Researcher: The target is a bacterial polymerase nucleotidyl transferase domain-containing protein: MLTSFTQGEKMKKTLKQNVLAKLHALKPELAARYRVKGMELFGSVSRDEQHGKSDIDLLVEFSENADMFDLVGLGLFLEERLHRKVDVIPKKALRAELQSAVLAEAIVV

The starting antibody Fv, with heavy (HC) and light (LC) chains each numbered sequentially, is: VH: QVQLVQSGAEVKKPGASVKVSCKASGYTGRYYYINWVRQAPGQGLEWMGDIAPTYNVKQYDKKFQGRVTMTRDTSISTAYMELSRLRSDDTAVYYCARELGFAVPPSGMDVWGQGTTVTVSS VL: DIQMTQSPSFLSASVGDRVTITCRASQGISSNLAWYQQKPEKAPKRLIYAASILASGVPSRFSGSGSGTEFTLTISSLQPEDFATYYCQQYYNSLRTFGQGTKLEIK

The predicted pose of the binder on its target:
């Protein structure tokens, strides 16, 4: 965390805002290394409702040639960079009855 | 490894309710459905419904709609199934079963609880 | 609703036999089918998922095949511990449906 007179504004940033900024910066690397086409933040962090050890929930669209190693690798990579547990959920794996609730709160990265 | 541990056997009178718990332990992840499946003596498996990993989304088989309530407390990794207005033909073993919400390919019910015997007798 | 019909309902076979159990869906379910084994007084155990993928720890004598509406569980060389009831189960839509079961007895 930086300490300056603009630091008060940075210290007011939510976990959501920090996560979105870091993910946005990582987008080119994630596309190149893990075949990520798109990402959306959802869950308690997207709602600013995180409690205790809240995980970061990330809905991910992968390229057609992505596999399980891309999924697992992405999760581990993001946990290292974000210093929190990251649940990577492939968008294609989302069951229909859950889709409307997830997409209603999802935030495009 | 993941285990599902269910509450103990219950004996109930017709008209009563029963609430069965199912606690997940081990490395479970956050995104799994809990299915409830029952089996009457000498009979096959009968799906009752499921509860989603988040958003309190539930699906109930038509046969149980109006009598069953499925709930979940993620803070203690426990799911509940409550069946009301019990009848003698509700006598069965009740199982909870995990289904991963993000498996590719989808994988069915990979972990089962030990079962809870519910006996409904007058 | 998608109905699942198993055949036969009851099967008697000898140790070493090749055993085949079939399961039919009332509509196409692609490969969204699992097979479970249940021994008396025990919870079911998943054997096969995605119609043909062997679950971890399941002996290689078990195999599954099929897609669409017709599915088969095969035990290539029956062992005494395979005495059990076998269920197919669809998970194509948001509901789940089990077949009626096939009770396998050893002669």
């Amino acid at each position: 965390m930086l300490t300056s007179f603009t630091q008060g504004e940075k210290m007011k940033k939510t976990l959501k805002q920090n996560v979105l900024a870091k993910l946005h910066a990582l987008k080119p690397e994630l596309a190149a290394r893990y075949r990520v086409k798109g990402m959306e933040l959802f869950g308690s962090v997207s709602r600013d409702e995180q409690h205790g050890k809240s995980d970061i929930d990330l809905l991910v669209e992968f390229s057609e040639n992505a596999d399980m190693f891309d999924l697992v690798g992405l999760g581990l990579f993001l946990e290292e960079r974000l210093h929190r547990k990251v649940d990577v959920i492939p968008k294609k794996a989302l069951r229909a009855e859950l889709q409307s609730a997830v997409l209603a709160e999802a935030i495009v990265v | 490894q993941v285990q599902l541990v269910q509450s103990g056997a219950e004996v109930k009178k017709p008209g009563a309710s029963v609430k069965v718990s199912c606690k997940a332990s081990g490395y479970t992840g956050r995104y799994y459905y809990i299915n409830w499946v029952r089996q009457a003596p000498g009979q096959g498996l009968e799906w009752m419904g499921d509860i989603a990993p988040t958003y309190n989304v539930k699906q109930y088989d038509k046969k149980f709609q109006g009598r069953v309530t499925m709930t979940r407390d993620t803070s203690i990794s426990t799911a509940y199934m409550e069946l009301s207005r019990l009848r003698s033909d509700d006598t069965a073993v009740y199982y909870c079963a995990r289904e991963l919400g993000f498996a590719v390919p989808p994988s069915g019910m990979d972990v089962w609880g030990q079962g809870t015997t519910v006996t409904v007798s007058s | 609703d998608i109905q699942m019909t198993q055949s036969p309902s009851f099967l008697s076979a000898s140790v070493g036999d090749r055993v085949t159990i079939t399961c039919r869906a009332s509509q196409g379910i692609s490969s969204n089918l699992a097979w479970y084994q249940q021994k008396p007084e025990k919870a079911p155990k998943r054997l096969i998922y995605a119609a043909s993928i062997l679950a971890s720890g399941v002996p290689s004598r078990f195999s599954g095949s099929g897609s669409g509406t017709e599915f088969t569980l095969t035990i290539s060389s029956l062992q005494p511990e395979d005495f059990a009831t076998y269920y197919c189960q669809q998970y194509y839509n948001s509901l789940r449906t089990f077949g009626q079961g096939t009770k396998l007895e050893i002669k």

Modeller: All structures and binding changes here are computational predictions, unconfirmed by measurement.

Researcher: What does LC N93S do in CDR-L3?

Modeller: It leaves predicted binding essentially unchanged. Neither asparagine nor serine keeps a lasting contact with the target. HC Val104 gains packing against target Ala93, but the starting design remains the incumbent.

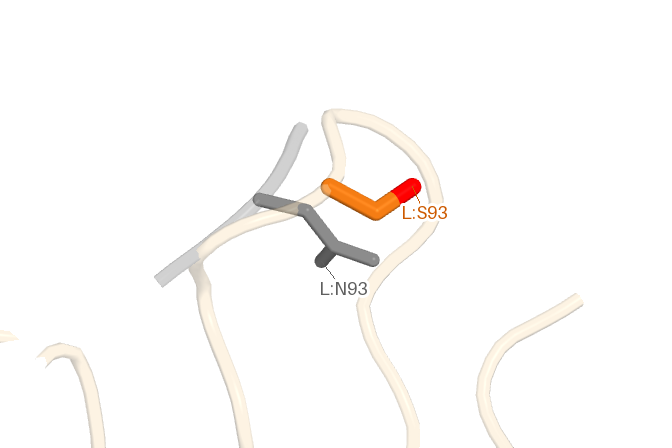
LC N93S, with the old side chain gray and the new one orange; target residues, blue in these close-ups, are too distant to appear here. Only one of the repeated predictions is pictured each time, with dashes for its possible hydrogen bonds; some don't hold up in repeat predictions, and the text doesn't count them.

Researcher: And HC R30Y, in CDR-H1?

Modeller: That is predicted to impair binding. The arginine forms salt bridges with target Asp55, Asp57 and Asp87, whereas the tyrosine candidate cannot be placed reliably. Removing a positive charge from beside this acidic patch is the likely cost.

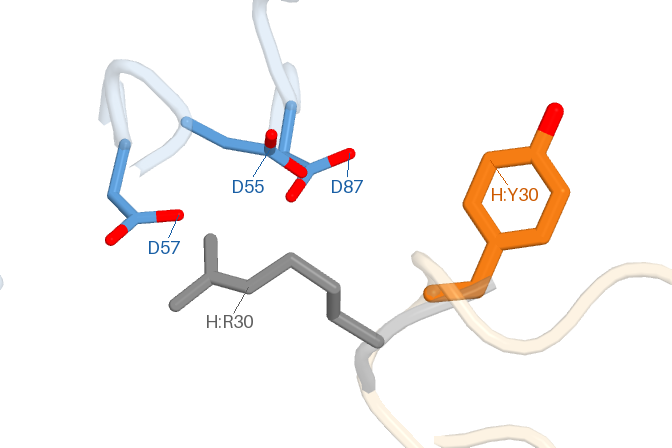
HC R30Y, overlaid on the earlier design's pose, with target Asp55, Asp57 and Asp87.

Researcher: How does HC P53I fare in CDR-H2?

Modeller: It is predicted to improve binding greatly, and becomes the incumbent. Proline rests against target Leu98, yet isoleucine has no persistent target contact, so the benefit may be indirect. HC Tyr33 gains a hydrogen bond to target Arg95 and packing against Leu98, and HC Phe102 reaches target Phe42, although HC Tyr31 leaves target Ile89. Replacing the constrained proline perhaps lets neighboring loops settle more closely.

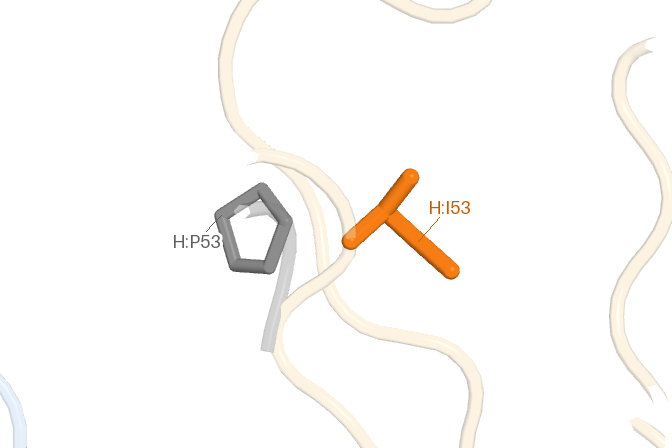
HC P53I, with the old binder overlaid on the new pose and no target residue near enough to draw.

Researcher: With HC Ile53 in place, what about HC Y31W in CDR-H1?

Modeller: The substitution is computed to be unfavorable. Tyrosine lies against target Asp57 and hydrogen-bonds to it, while tryptophan contacts target Phe42 instead. The larger ring lacks a hydroxyl, and its aromatic packing apparently does not repay the lost polar contact.

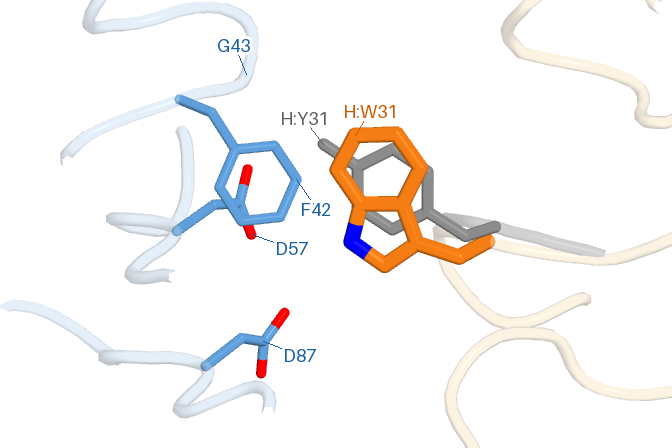
HC Y31W with target Phe42, Gly43, Asp57 and Asp87.

Researcher: What happens with HC Y55M + HC V104Y, in CDR-H2 and CDR-H3?

Modeller: Together they are predicted to destabilize the complex severely. In the incumbent, HC Tyr55 lies along the helical target residues Leu98, Ala101, Val102 and Glu105, hydrogen-bonding to the last. HC Val104 meets the nonpolar target Met68 and Pro90. The candidate has no dependable pose, and either substitution, or both, could be responsible.

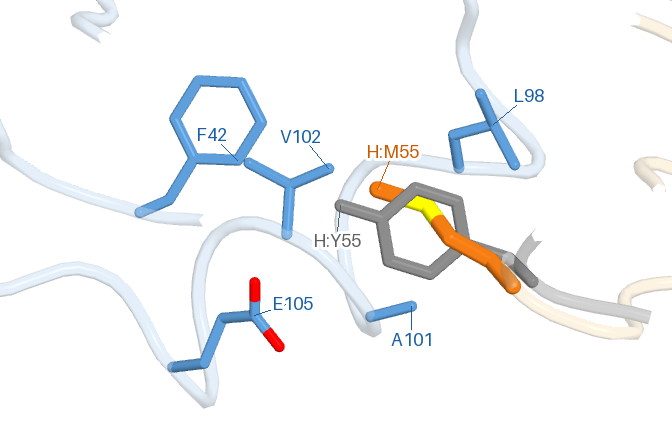
HC Y55M with target Phe42, Leu98, Ala101, Val102 and Glu105.

Researcher: And HC S107G + LC N93S, in the two CDR3 loops?

Modeller: This candidate is about level by the score, so the incumbent stays. Neither position engages the target consistently before or after, which fits the lack of change.

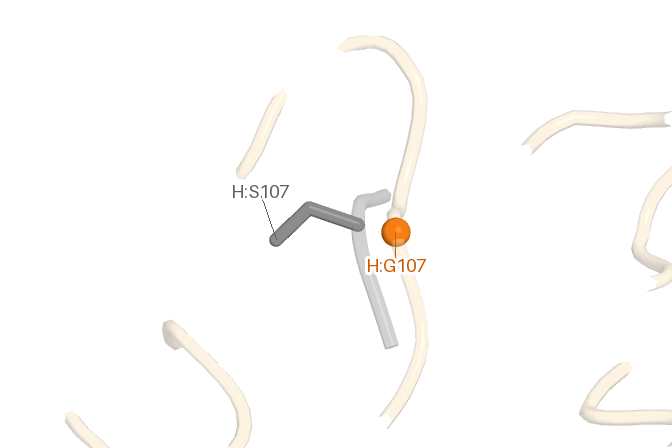
HC S107G, with no target residue close enough to show.

Researcher: What about HC V57W + HC Q59W in CDR-H2?

Modeller: The pair is computed to be highly unfavorable. HC Val57 sits against target Glu97 and Leu98, and HC Gln59 contacts and hydrogen-bonds to that same glutamate. The tryptophans may be too bulky for this helix surface, but their placement is uncertain and their effects cannot be separated.

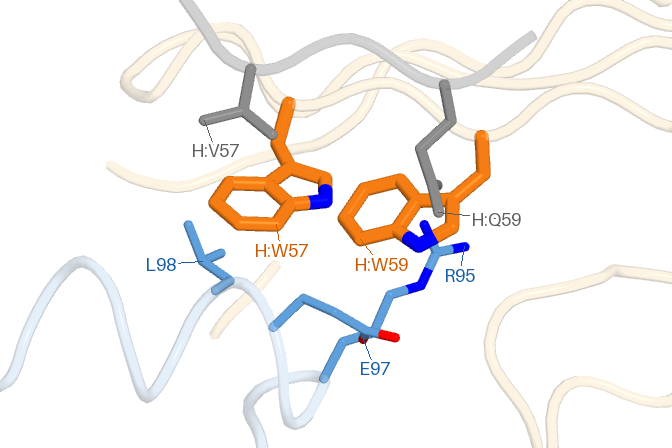
HC V57W + HC Q59W with target Arg95, Glu97 and Leu98.

Researcher: How does HC R30K + HC G101A compare, in CDR-H1 and CDR-H3?

Modeller: It is predicted to stabilize the complex, and both substitutions carry forward. Lysine keeps the salt bridges to target Asp55, Asp57 and Asp87, though not arginine's packing against Asp55. Alanine grazes target Arg95 and Leu98, where glycine has no regular contact. Meanwhile, HC Tyr33 shifts from target Arg95 toward Glu97, and HC Asp50 loses its salt bridge to target Arg95. Keeping the charge while adding a methyl group may suit the site, but neither substitution earns the credit alone.

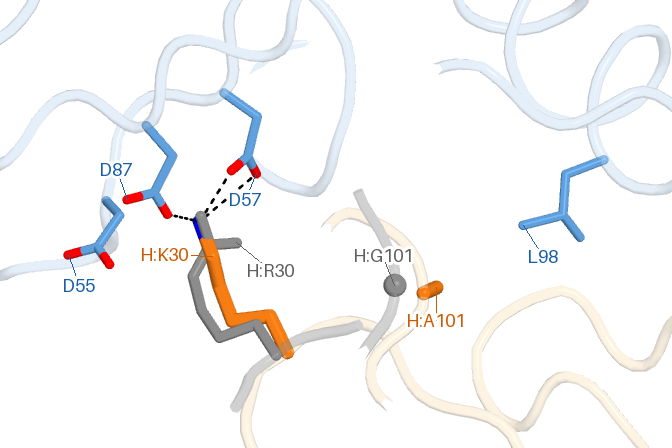
HC R30K + HC G101A with target Asp55, Asp57, Asp87 and Leu98.

Researcher: What does HC Q59N do to that incumbent?

Modeller: It is predicted to impair binding. Glutamine packs against target Glu97, which asparagine, a methylene shorter, only brushes. Reach seems to matter here, even though HC Tyr33 recovers contact with target Arg95.

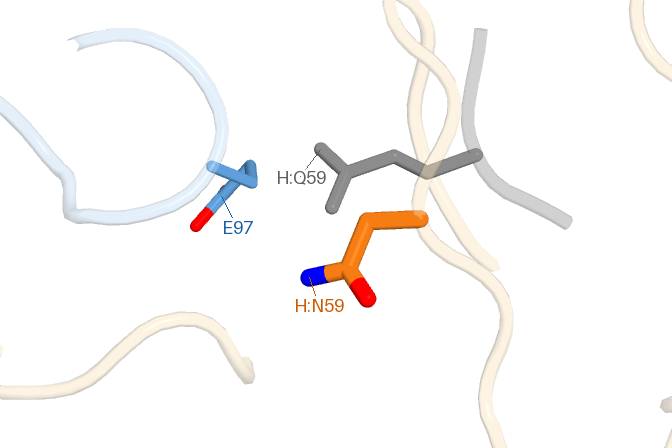
HC Q59N with target Glu97.

Researcher: And the nearby HC V57Y?

Modeller: That candidate is far inferior by the score. Valine contacts target Leu98, whereas tyrosine lies against target Glu97, and HC Tyr33 again picks up target Arg95. Losing a compact hydrophobic match is the probable cause, consistent with the earlier candidate carrying tryptophan here.

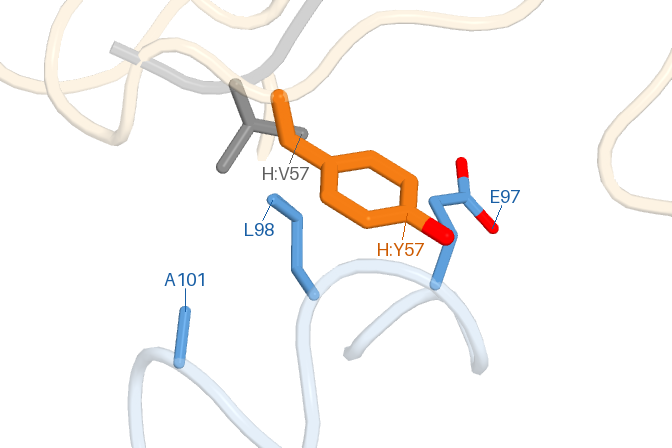
HC V57Y with target Glu97, Leu98 and Ala101.

Researcher: What comes of HC K30H + HC V104I?

Modeller: The combination is computed to be unfavorable. Histidine, shorter and mostly neutral, loses lysine's salt bridges to the target's acidic patch. Valine's packing against target Pro90 gives way to glancing isoleucine contacts with target Val88 and Pro90, and HC Tyr31 loses target Phe42. The lost charge echoes HC R30Y, though isoleucine may contribute too.

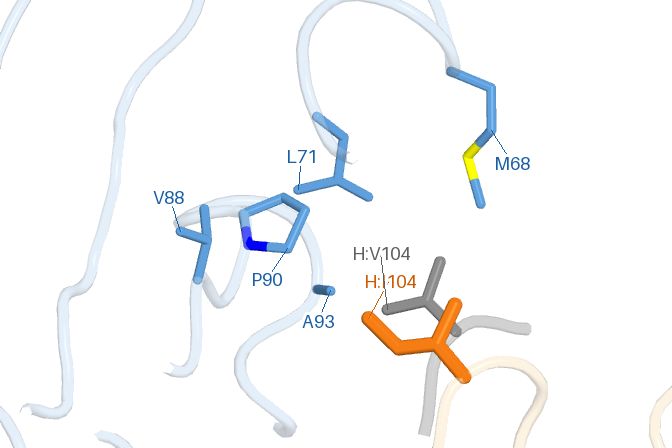
HC V104I with target Met68, Leu71, Val88, Pro90 and Ala93.

Researcher: How about HC Y33R + LC Y91Q, in CDR-H1 and CDR-L3?

Modeller: Predicted binding hardly changes, and neither is kept. HC Tyr33 packs against target Glu97 and Leu98 and hydrogen-bonds to the glutamate. Arginine forms a salt bridge there, but sits near the positive target Arg95. LC position 91 hydrogen-bonds to target Arg95 through the backbone with either residue. Elsewhere, HC Phe102 and HC Val104 gain target Ala93, while HC Tyr55 loses target Leu98 and HC Glu99 loses its salt bridge to target Arg95. The gains and losses plausibly cancel.

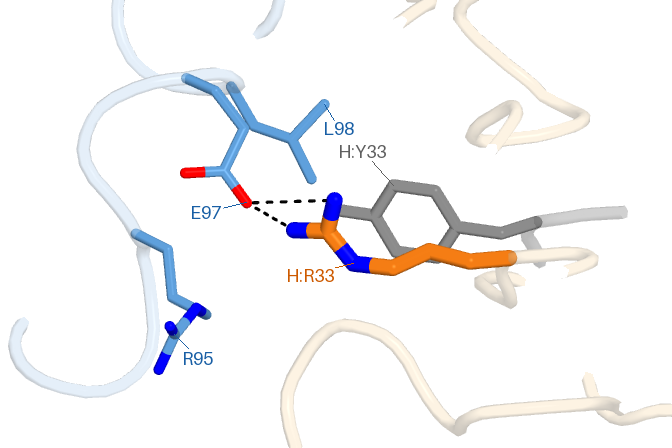
HC Y33R with target Arg95, Glu97 and Leu98.

Researcher: What does LC N93S do on the present incumbent?

Modeller: Here it is superior by the score, and it is kept. Asparagine and serine both make a backbone hydrogen bond to target Arg95. HC Tyr33 gains packing against that arginine, while HC Glu99 loses its salt bridge to it and HC Tyr55 loses target Leu98. These contacts do not clearly explain the gain. Given its earlier neutral outcomes, the substitution's effect may depend on the surrounding sequence.

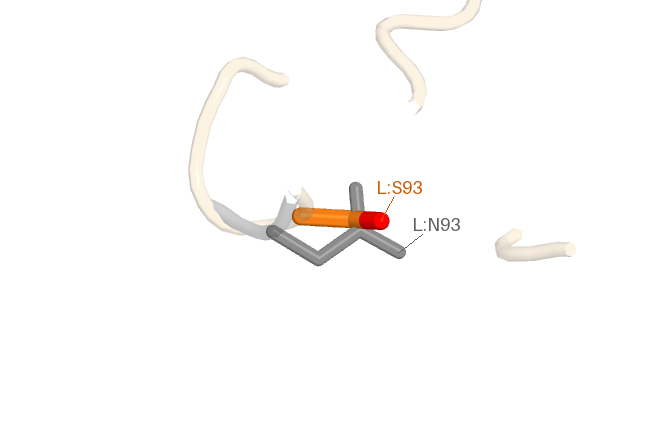
LC N93S, with no target residue near enough to draw.

Researcher: And HC A52L + LC S94R, in CDR-H2 and CDR-L3?

Modeller: They are predicted to destabilize the complex. Leucine packs against target Leu98, which alanine only skims. Arginine replaces serine's hydrogen bond to target Glu97 with a salt bridge, but approaches target Arg95. HC Lys30 gains salt bridges to target Asp55 and Asp87, and HC Ala101 gains packing against target Leu98. However, HC Tyr33 and HC Val57 both lose that leucine, and HC Tyr33 also loses target Arg95. Crowding, charge repulsion or both may outweigh the additions.

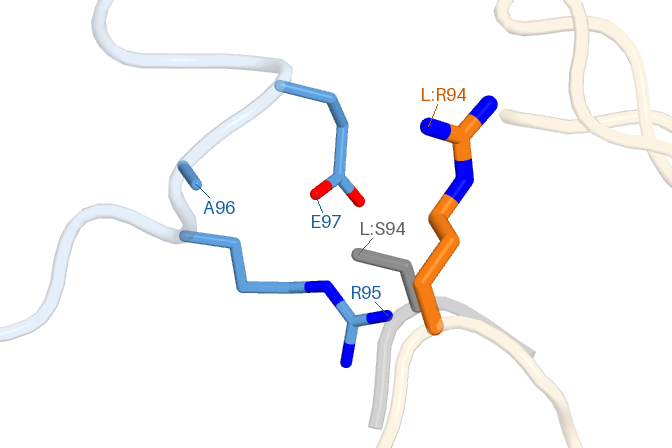
LC S94R with target Arg95, Ala96 and Glu97.

Researcher: What about LC R96L in CDR-L3?

Modeller: It is predicted to impair binding sharply. The arginine, although close to target Arg95, forms a salt bridge with target Glu97. Leucine loses that bridge and only grazes target Arg95, whose backbone hydrogen bonds with LC Tyr91 and LC Ser93 also disappear. HC Asp50 regains its bridge to target Arg95, and HC Tyr55 and HC Val57 gain packing, but the lost polar network appears to matter more.

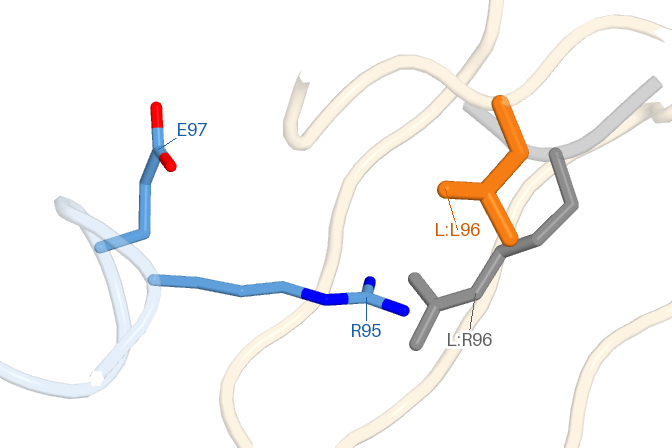
LC R96L with target Arg95 and Glu97.

Researcher: Which candidate is best overall?

Modeller: The one carrying HC R30K + HC P53I + HC G101A + LC N93S is far superior to the start by the score, and its interface is modelled with confidence: VH: QVQLVQSGAEVKKPGASVKVSCKASGYTGKYYYINWVRQAPGQGLEWMGDIAITYNVKQYDKKFQGRVTMTRDTSISTAYMELSRLRSDDTAVYYCARELAFAVPPSGMDVWGQGTTVTVSS VL: DIQMTQSPSFLSASVGDRVTITCRASQGISSNLAWYQQKPEKAPKRLIYAASILASGVPSRFSGSGSGTEFTLTISSLQPEDFATYYCQQYYSSLRTFGQGTKLEIK

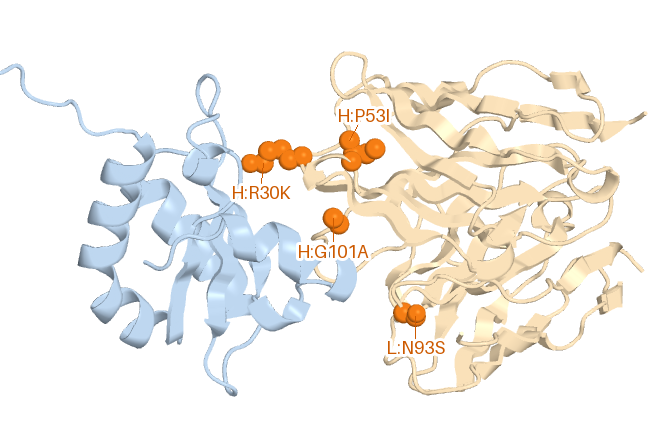
The final complex, with the target pale blue, the binder pale orange and side chains that differ from the start as orange spheres.

Researcher: What does this target want from a binder?

Modeller: At the acidic patch around target Asp57, the predictions favor a long, positive side chain at HC position 30 and a hydrogen-bonding HC Tyr31. They favor nonpolar packing from CDR-H3, with HC Phe102 against target Phe42, Ile89, Leu94 and Leu98, and HC Val104 against target Met68, Leu71 and Pro90. Along the target helix, the preferred design has HC Tyr55 bonding to target Glu105, compact HC Val57 against target Leu98 and HC Gln59 reaching target Glu97. That glutamate also takes polar contacts from HC Tyr33, LC Ser94 and the positive LC Arg96, while backbone hydrogen bonds link LC Tyr91 and LC Ser93 to target Arg95. Isoleucine is strongly favored over proline at HC position 53, probably as indirect support.

The predictions disfavor losing the charge at HC position 30 or LC position 96, tryptophan at HC position 31, large aromatics at HC position 57 and a shorter amide at HC position 59.